The nanobody covered a largely helical surface of precorrin-2 dehydrogenase from Eubacteriales, where charged side chains lay alongside exposed leucines and a short stretch of strand. Every structure and outcome described here was computed, by modelling the complex and assessing its interface, and none was measured.

Target sequence: MKKPHFPLFIDLSGKKTVVIGGGAIASRRVDTLLLFCENIEVIAPDVTEELQCLAAGGRIRWVADTYREEYLEGAFLVLAATGCPDCNEEVVRACRAKGILVNAVHRKELCDFYFPAVAVQGSLVAALTASGMNHKMARQAREEVAKVLERLDEGV

Starting nanobody, numbered sequentially along the chain: QVQLVESGGGLVQAGGSLRLSCAASRYVSLLVIWAWFRRAPGKEREFVAAIKAVNGITYYADSVKGRFTISRDHAKNTVSLQMNSLRPEDTAVYYCAILLDLDGGNEEEEFNYWGQGTRVTVSA

Predicted starting complex, target first:
Amino acid sequence: MKKPHFPLFIDLSGKKTVVIGGGAIASRRVDTLLLFCENIEVIAPDVTEELQCLAAGGRIRWVADTYREEYLEGAFLVLAATGCPDCNEEVVRACRAKGILVNAVHRKELCDFYFPAVAVQGSLVAALTASGMNHKMARQAREEVAKVLERLDEGV
Amino acid sequence: QVQLVESGGGLVQAGGSLRLSCAASRYVSLLVIWAWFRRAPGKEREFVAAIKAVNGITYYADSVKGRFTISRDHAKNTVSLQMNSLRPEDTAVYYCAILLDLDGGNEEEEFNYWGQGTRVTVSA
């Protein structure tokens, strides 16, 4: 049997995160990442209105271009989140050749890590995954965990 | 459980302004959507405005765009709705709501926590 991935909480302060893709999935990932890091670059020819607003406000950097390997320079962590599986696989290959941690939204077996569903309340952080098998279950579990964390943080 | 309390409703003449406020009873994380809904007499509750706490991005129903502004004060654990250029059609009970999920946010069935509502009456 395949063992689950080991969960870690990683300090992303001062580290560059690159998101390849600008659709709804990329936007969702950026929302979560904003809680943990400030150095986020999104590479896509077009992006959602949310991502456009974030870029205009200086919260992320948007490079309005298709993927090129040079855009991986200096990245600690990369999310391959395009609608094109072949492009995502190319990103994964380049990241692995460079020793960069990579997650590909379309193929869990290409991922060095799973992108978790996250709940945060005060100093409490919980991260949940269904190991890439059931996004709906992970989303629902996150909502219930968020309620639990809220109750435990009732001292305010 | 978080409790939401709205305030700032009242009677105002058409063209006037009101500012609604909604306070949460405890700290609410940044991984939520705060929203305002309203229910006019004899009608279903409808979406008015939302703000995604983590990034500050706002969404508005077409009927209120350019007239209403949603804002959030994280330190005070509140959300506000500034309502300008009010019309008689804006007469409703206004409800504050929180969605713990960052997907969606314009369907009332999605929301986890609701306030009791505050009445706004706009006279001709």
């Amino acid at each position: 049997m395949k063992k689950p991935h080991f969960p870690l909480f990683i300090d992303l302060s001062g580290k560059k995160t690159v998101v390849i893709g600008g659709g709804a999935i990329a936007s969702r990932r950026v929302d979560t990442l904003l809680l943990f890091c400030e150095n986020i670059e999104v590479i896509a020819p077009d992006v959602t209105e949310e991502l456009q607003c974030l870029a205009a406000g200086g919260r992320i950097r948007w490079v309005a271009d298709t993927y090129r390997e040079e855009y991986l320079e200096g990245a600690f962590l990369v999310l391959a989140a395009t609608g094109c599986p072949d492009c995502n696989e190319e990103v994964v290959r380049a990241c692995r050749a460079k020793g960069i941690l990579v997650n590909a939204v379309h193929r869990k077996e290409l991922c060095d890590f799973y992108f978790p569903a996250v709940a945060v309340q005060g100093s409490l952080v919980a991260a949940l995954t269904a190991s890439g098998m059931n996004h709906k279950m992970a989303r629902q579990a996150r909502e219930e965990v968020a309620k639990v964390l809220e109750r435990l943080d009732e001292g305010v | 459980q978080v409790q939401l309390v709205e305030s700032g409703g009242g009677l105002v003449q058409a063209g006037g302004s009101l500012r609604l406020s909604c306070a949460a009873s405890r700290y609410v994380s940044l991984l939520v959507i705060w929203a305002w809904f309203r229910r006019a007499p004899g009608k279903e509750r409808e979406f008015v405005a939302a703000i995604k706490a983590v990034n500050g991005i706002t969404y508005y129903a077409d009927s209120v765009k350019g007239r209403f502004t949603i804002s959030r004060d994280h330190a005070k654990n509140t959300v506000s709705l500034q309502m300008n250029s009010l019309r008689p059609e804006d007469t409703a009970v206004y409800y504050c709501a929180i969605l713990l999920d960052l997907d969606g946010g314009n369907e009332e069935e999605e929301f986890n926590y609701w306030g009791q509502g505050t009445r706004v009456t706009v006279s001709a």

At the outset, the binder's CDR1 loop lay against target L35 and the strand around V120, CDR2 faced target D31 and E50, and CDR3 reached from target R28 to the helix bearing E143. Each set of swaps was made on the working design, the best so far, and judged against it.

The first design carried D103H and was predicted to be about level with the start. The CDR3 aspartate had formed a salt bridge with target R28, whereas histidine simply rested against that arginine. The charge pair appeared dispensable, although contacts also shifted elsewhere. The swap was not kept.

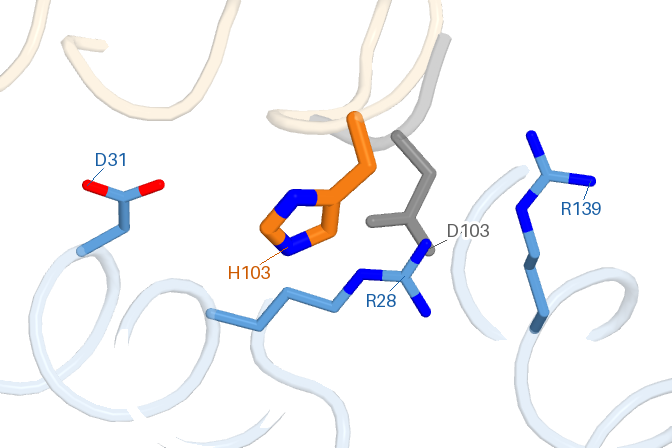
D103H beside target R28, D31 and R139, with the old side chain gray, the new one orange and target residues blue. The close-ups each come from a single predicted structure, whose polar contacts are dashed; the description keeps to bonds found in a majority of the models.

N55Y, in CDR2, brought a predicted loss. Asparagine had hydrogen-bonded to target D31 and leaned on L54. With tyrosine the complex could not be modelled reliably, so crowding by the ring was only a possible explanation.

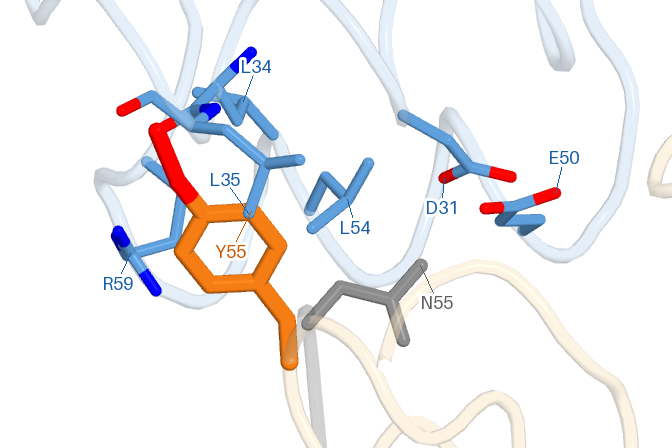
N55Y among target D31, L34, L35, E50, L54 and R59.

N112H made no appreciable difference to the prediction and was set aside. This CDR3 asparagine had only grazed target E143 and K147, perhaps leaving little to lose, but the placement of the histidine was uncertain.

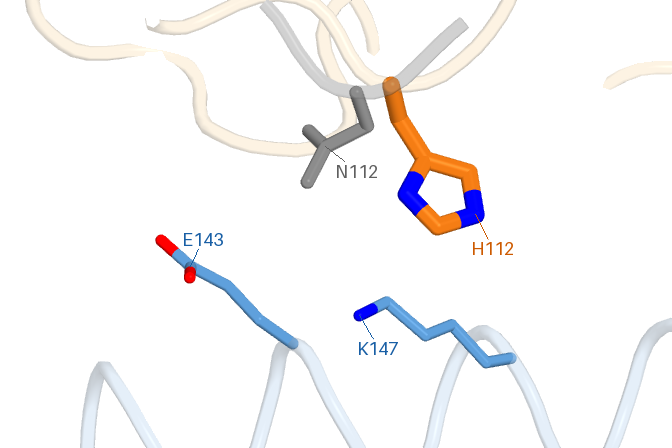
N112H near target E143 and K147.

With N55S came a predicted gain, and serine entered the working design. It gave up the hydrogen bond to target D31 and made only glancing contacts. Elsewhere, binder V54 settled against target L34, binder L102 met target D31, and binder N112 hydrogen-bonded to target E143, while a few other contacts lapsed. A smaller residue may have let the loops seat more comfortably.

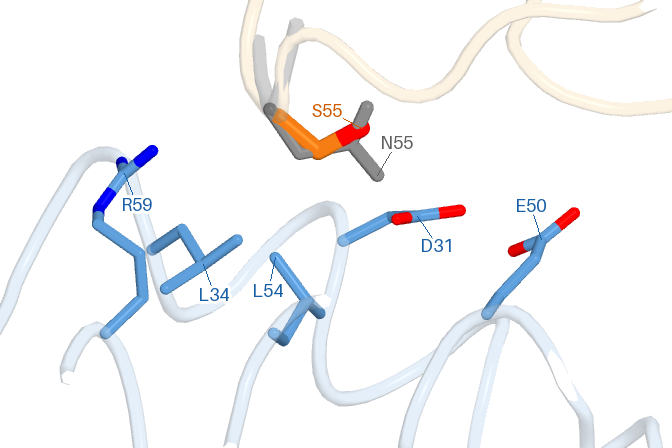
N55S with target D31, L34, E50, L54 and R59.

Y59N produced a predicted loss. The CDR2 tyrosine had both lain against target E50 and hydrogen-bonded to it. No dependable arrangement emerged for asparagine, which was plausibly too short to do the same.

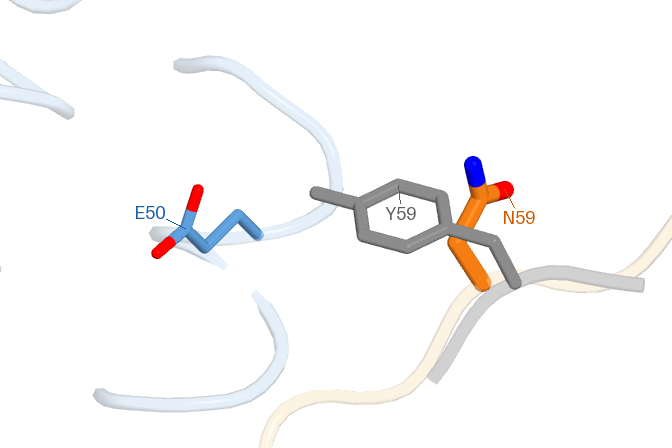
Y59N opposite target E50.

For L30W, in CDR1, the predicted loss was large. Leucine had made a nonpolar contact with target L35. The tryptophan design could not be placed with confidence, but a site suited to leucine may have lacked room for an indole.

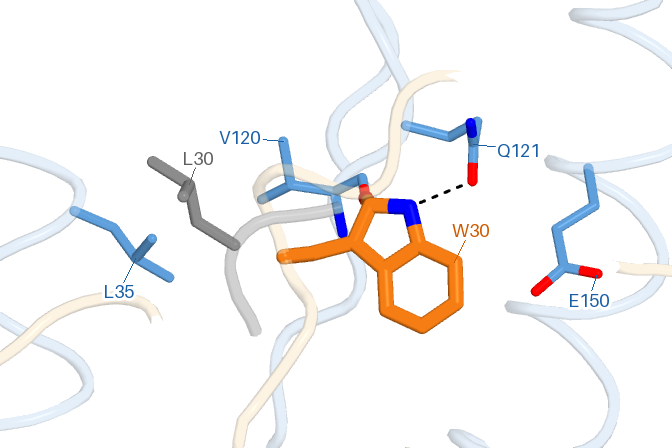
L30W with target L35, V120, Q121 and E150.

I57R led to a large predicted loss. The CDR2 isoleucine had rested on target E50 and L54, and its replacement yielded no trustworthy structure. Despite the acidic neighbours, the position seemed to call for nonpolar surface more than positive charge.

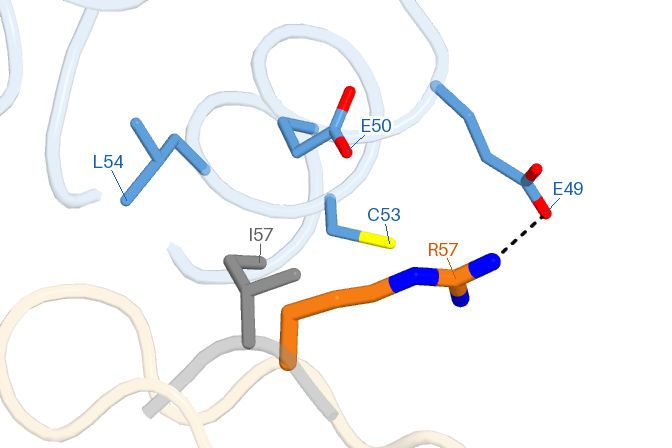
I57R facing target E49, E50, C53 and L54.

L102H, in CDR3, registered as a predicted loss. Leucine's packing against target D31 gave way to a hydrogen bond with target T32, and binder L31 lost its contact with target V120. The new bond apparently did not repay the packing, as can happen when a polar group must shed water to reach its partner.

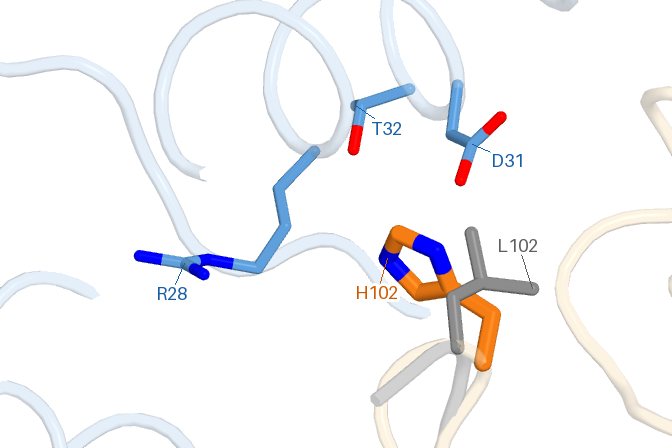
L102H beside target R28, D31 and T32.

The design bearing Y113R suffered a large predicted loss. This CDR3 tyrosine had offered target E150 both a hydrogen bond and a surface to lie against. Arginine could in principle pair with glutamate, but no reliable model showed it doing so, and the ring may have been hard to replace.

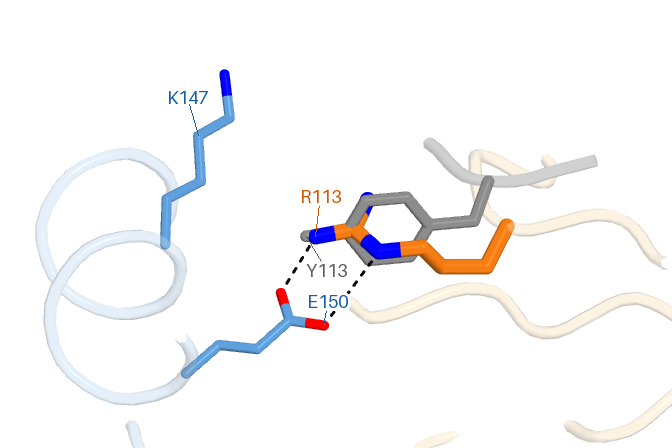
Y113R near target K147 and E150.

I57F gave a predicted gain and was carried forward. Where isoleucine had touched target E50 and L54, phenylalanine spread across E49, E50 and C53. Binder S55 acquired a hydrogen bond to target E50 as binder Y59 lost its own. The broad, uncharged ring probably covered this helix better than either isoleucine or arginine.

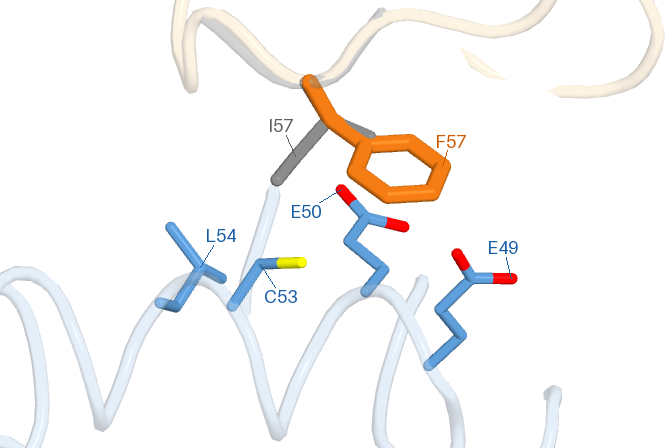
I57F against target E49, E50, C53 and L54.

K52R, in CDR2, caused a large predicted loss. Lysine had formed salt bridges with both target D31 and E50. Arginine preserved the charge yet gave no credible binding arrangement, suggesting that its wider head fitted poorly between the two carboxylates.

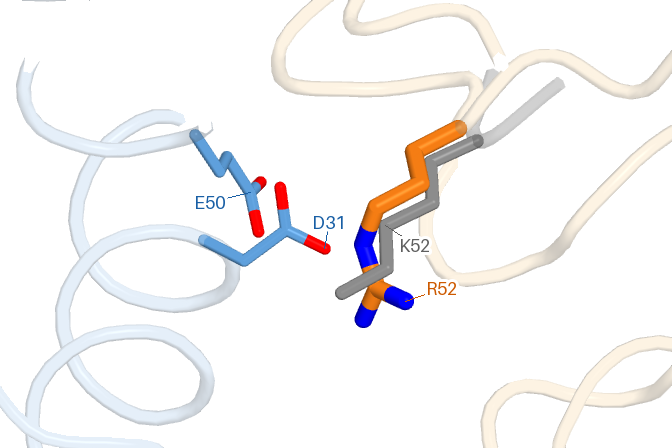
K52R with target D31 and E50.

S55T left the prediction essentially unchanged, and serine stayed. Threonine exchanged the hydrogen bond to target E50 for packing against L54, so the site appeared to tolerate an extra methyl group.

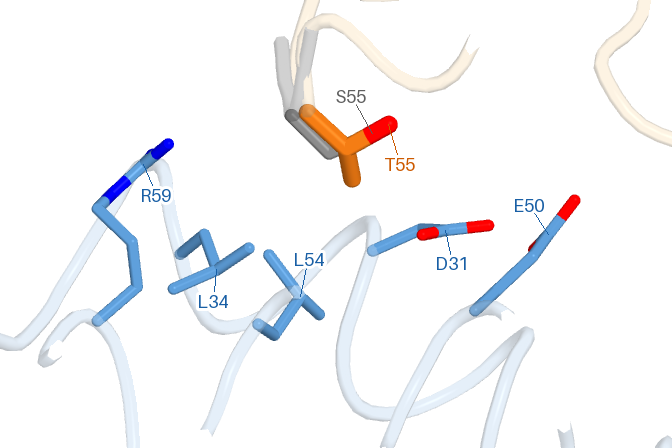
S55T among target D31, L34, E50, L54 and R59.

N106L earned a predicted gain and joined the working design. Neither residue at this CDR3 position touched the target consistently. Binder D103 gained packing with target R139, but binder L31 and L102 lost contacts, and binder D101 drew near the like-charged target E143. These shifts did not explain the gain.

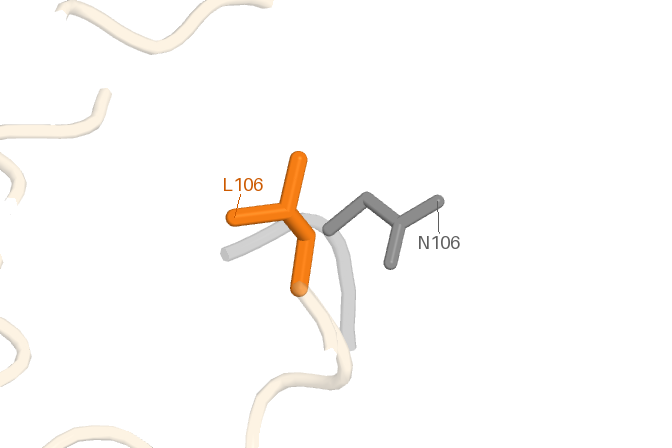
N106L, with no target residue close enough to be drawn.

Together, F57I/L99N/N112H incurred a large predicted loss. Isoleucine touched target E50 and L54, abandoning the ring's contacts with E49 and C53. Binder position 99, in CDR3, had no stable target contact before or after, while binder H112 retained the hydrogen bond to target E143 and added packing. This design alone could not apportion the loss among its swaps.

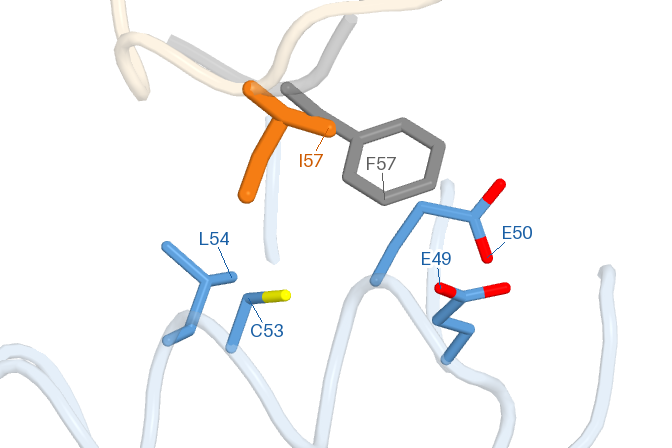
F57I from the combined design, with target E49, E50, C53 and L54.

F57I on its own was enough for a large predicted loss. Isoleucine held only target E50, and binder S55 lost its hydrogen bond to that glutamate along with its packing against target L54. The ring thus seemed to support its neighbour as well as cover the helix, and it remained in the working design.

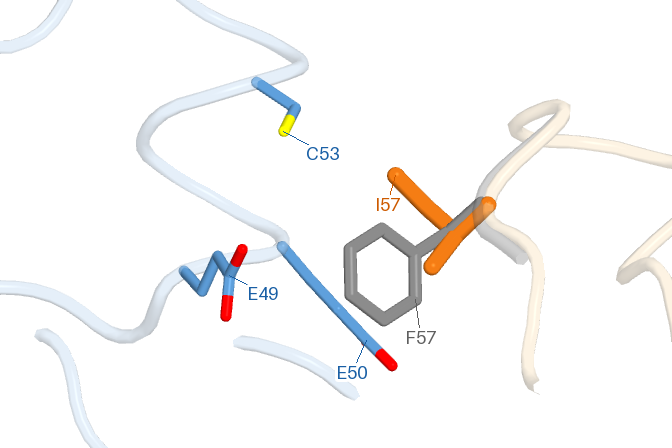
F57I alone, with target E49, E50 and C53.

The combination L30I/K52N/S55Y ended in a large predicted loss. It replaced the leucine lying on target L35, the lysine bridging target D31 and E50, and the serine touching target E50 and L54. The new complex was too uncertain to interpret, and lost charge pairing, added bulk or altered branching could each have contributed.

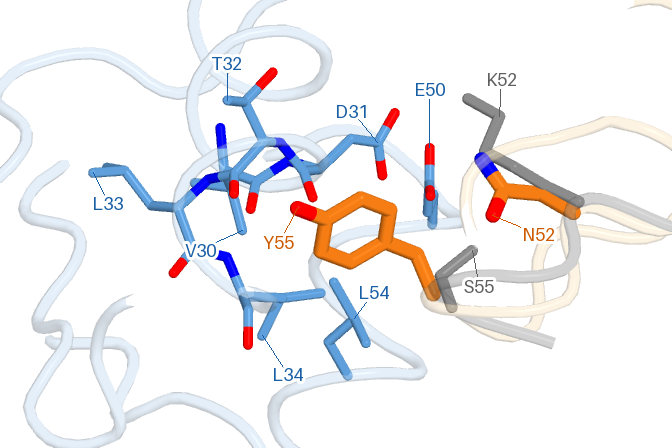
S55Y and K52N, laid onto the earlier design's pose, near target residues including D31, L34, E50 and L54.

S55V resulted in a predicted loss. Valine still lay against target E50 and L54, but the hydrogen bond to E50 disappeared, and binder V54 parted from target L34. Since the similarly shaped threonine had lost that bond without penalty, a small hydroxyl-bearing residue may have suited these partly polar surroundings regardless of any one bond.

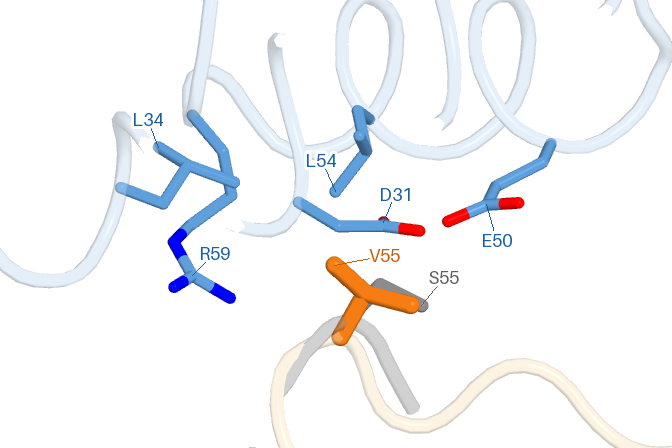
S55V with target D31, L34, E50, L54 and R59.

S55T/L102I/D103H delivered a predicted gain, and all three swaps were kept. Binder T55 rested on target L54 and released E50, which regained its hydrogen bond from binder Y59. Binder I102, like leucine before it, only brushed target D31. Binder H103 gave up the salt bridge to target R28 and the contacts with R139, but stayed against R28 and hydrogen-bonded to target D31. S55T and D103H had each been neutral on earlier backgrounds and L102I was never tried alone, so no single swap could take the credit.

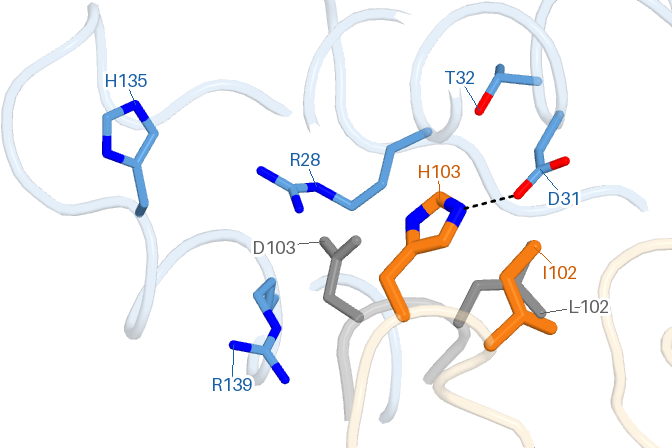
D103H and L102I with target R28, D31, T32, H135 and R139.

That design was the best of the series. It differed from the start by N55T/I57F/L102I/D103H/N106L and showed a large predicted gain over it, with a confidently modelled interface.

Its sequence was: QVQLVESGGGLVQAGGSLRLSCAASRYVSLLVIWAWFRRAPGKEREFVAAIKAVTGFTYYADSVKGRFTISRDHAKNTVSLQMNSLRPEDTAVYYCAILLDIHGGLEEEEFNYWGQGTRVTVSA

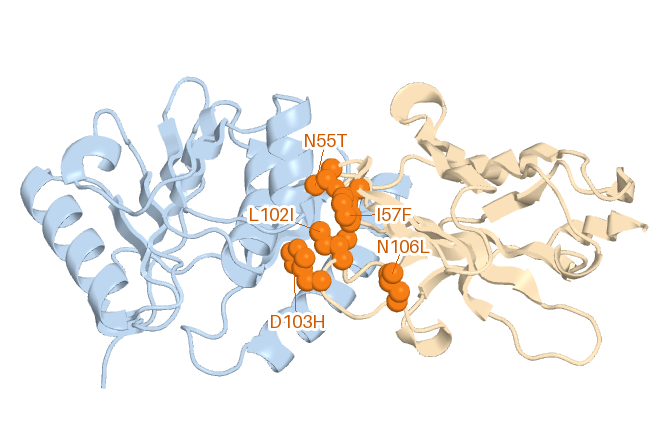
The whole final complex, with the target pale blue, the binder pale orange and side chains that differ from the start as orange spheres.

Against this target, the predictions favored a CDR2 with lysine at 52 to bridge target D31 and E50, a small hydroxyl-bearing residue at 55, phenylalanine at 57 across target E49, E50 and C53, and tyrosine at 59 to reach target E50. Beyond that loop, they favored binder L30 against target L35 and binder Y113 against target E150. Parts of CDR3 were more permissive: position 103 accepted aspartate or histidine beside target R28, position 102 did best with an aliphatic side chain, and leucine was preferred at 106 for no evident structural reason.

The predictions argued against bulky rings at binder positions 30 and 55, valine at 55, a return to isoleucine at 57, asparagine at 59 and histidine at 102. They weighed heavily against arginine at 52, 57 and 113, even though each faced an acidic residue. On this surface, fitting the shape of a site appeared to matter as much as complementing its charge.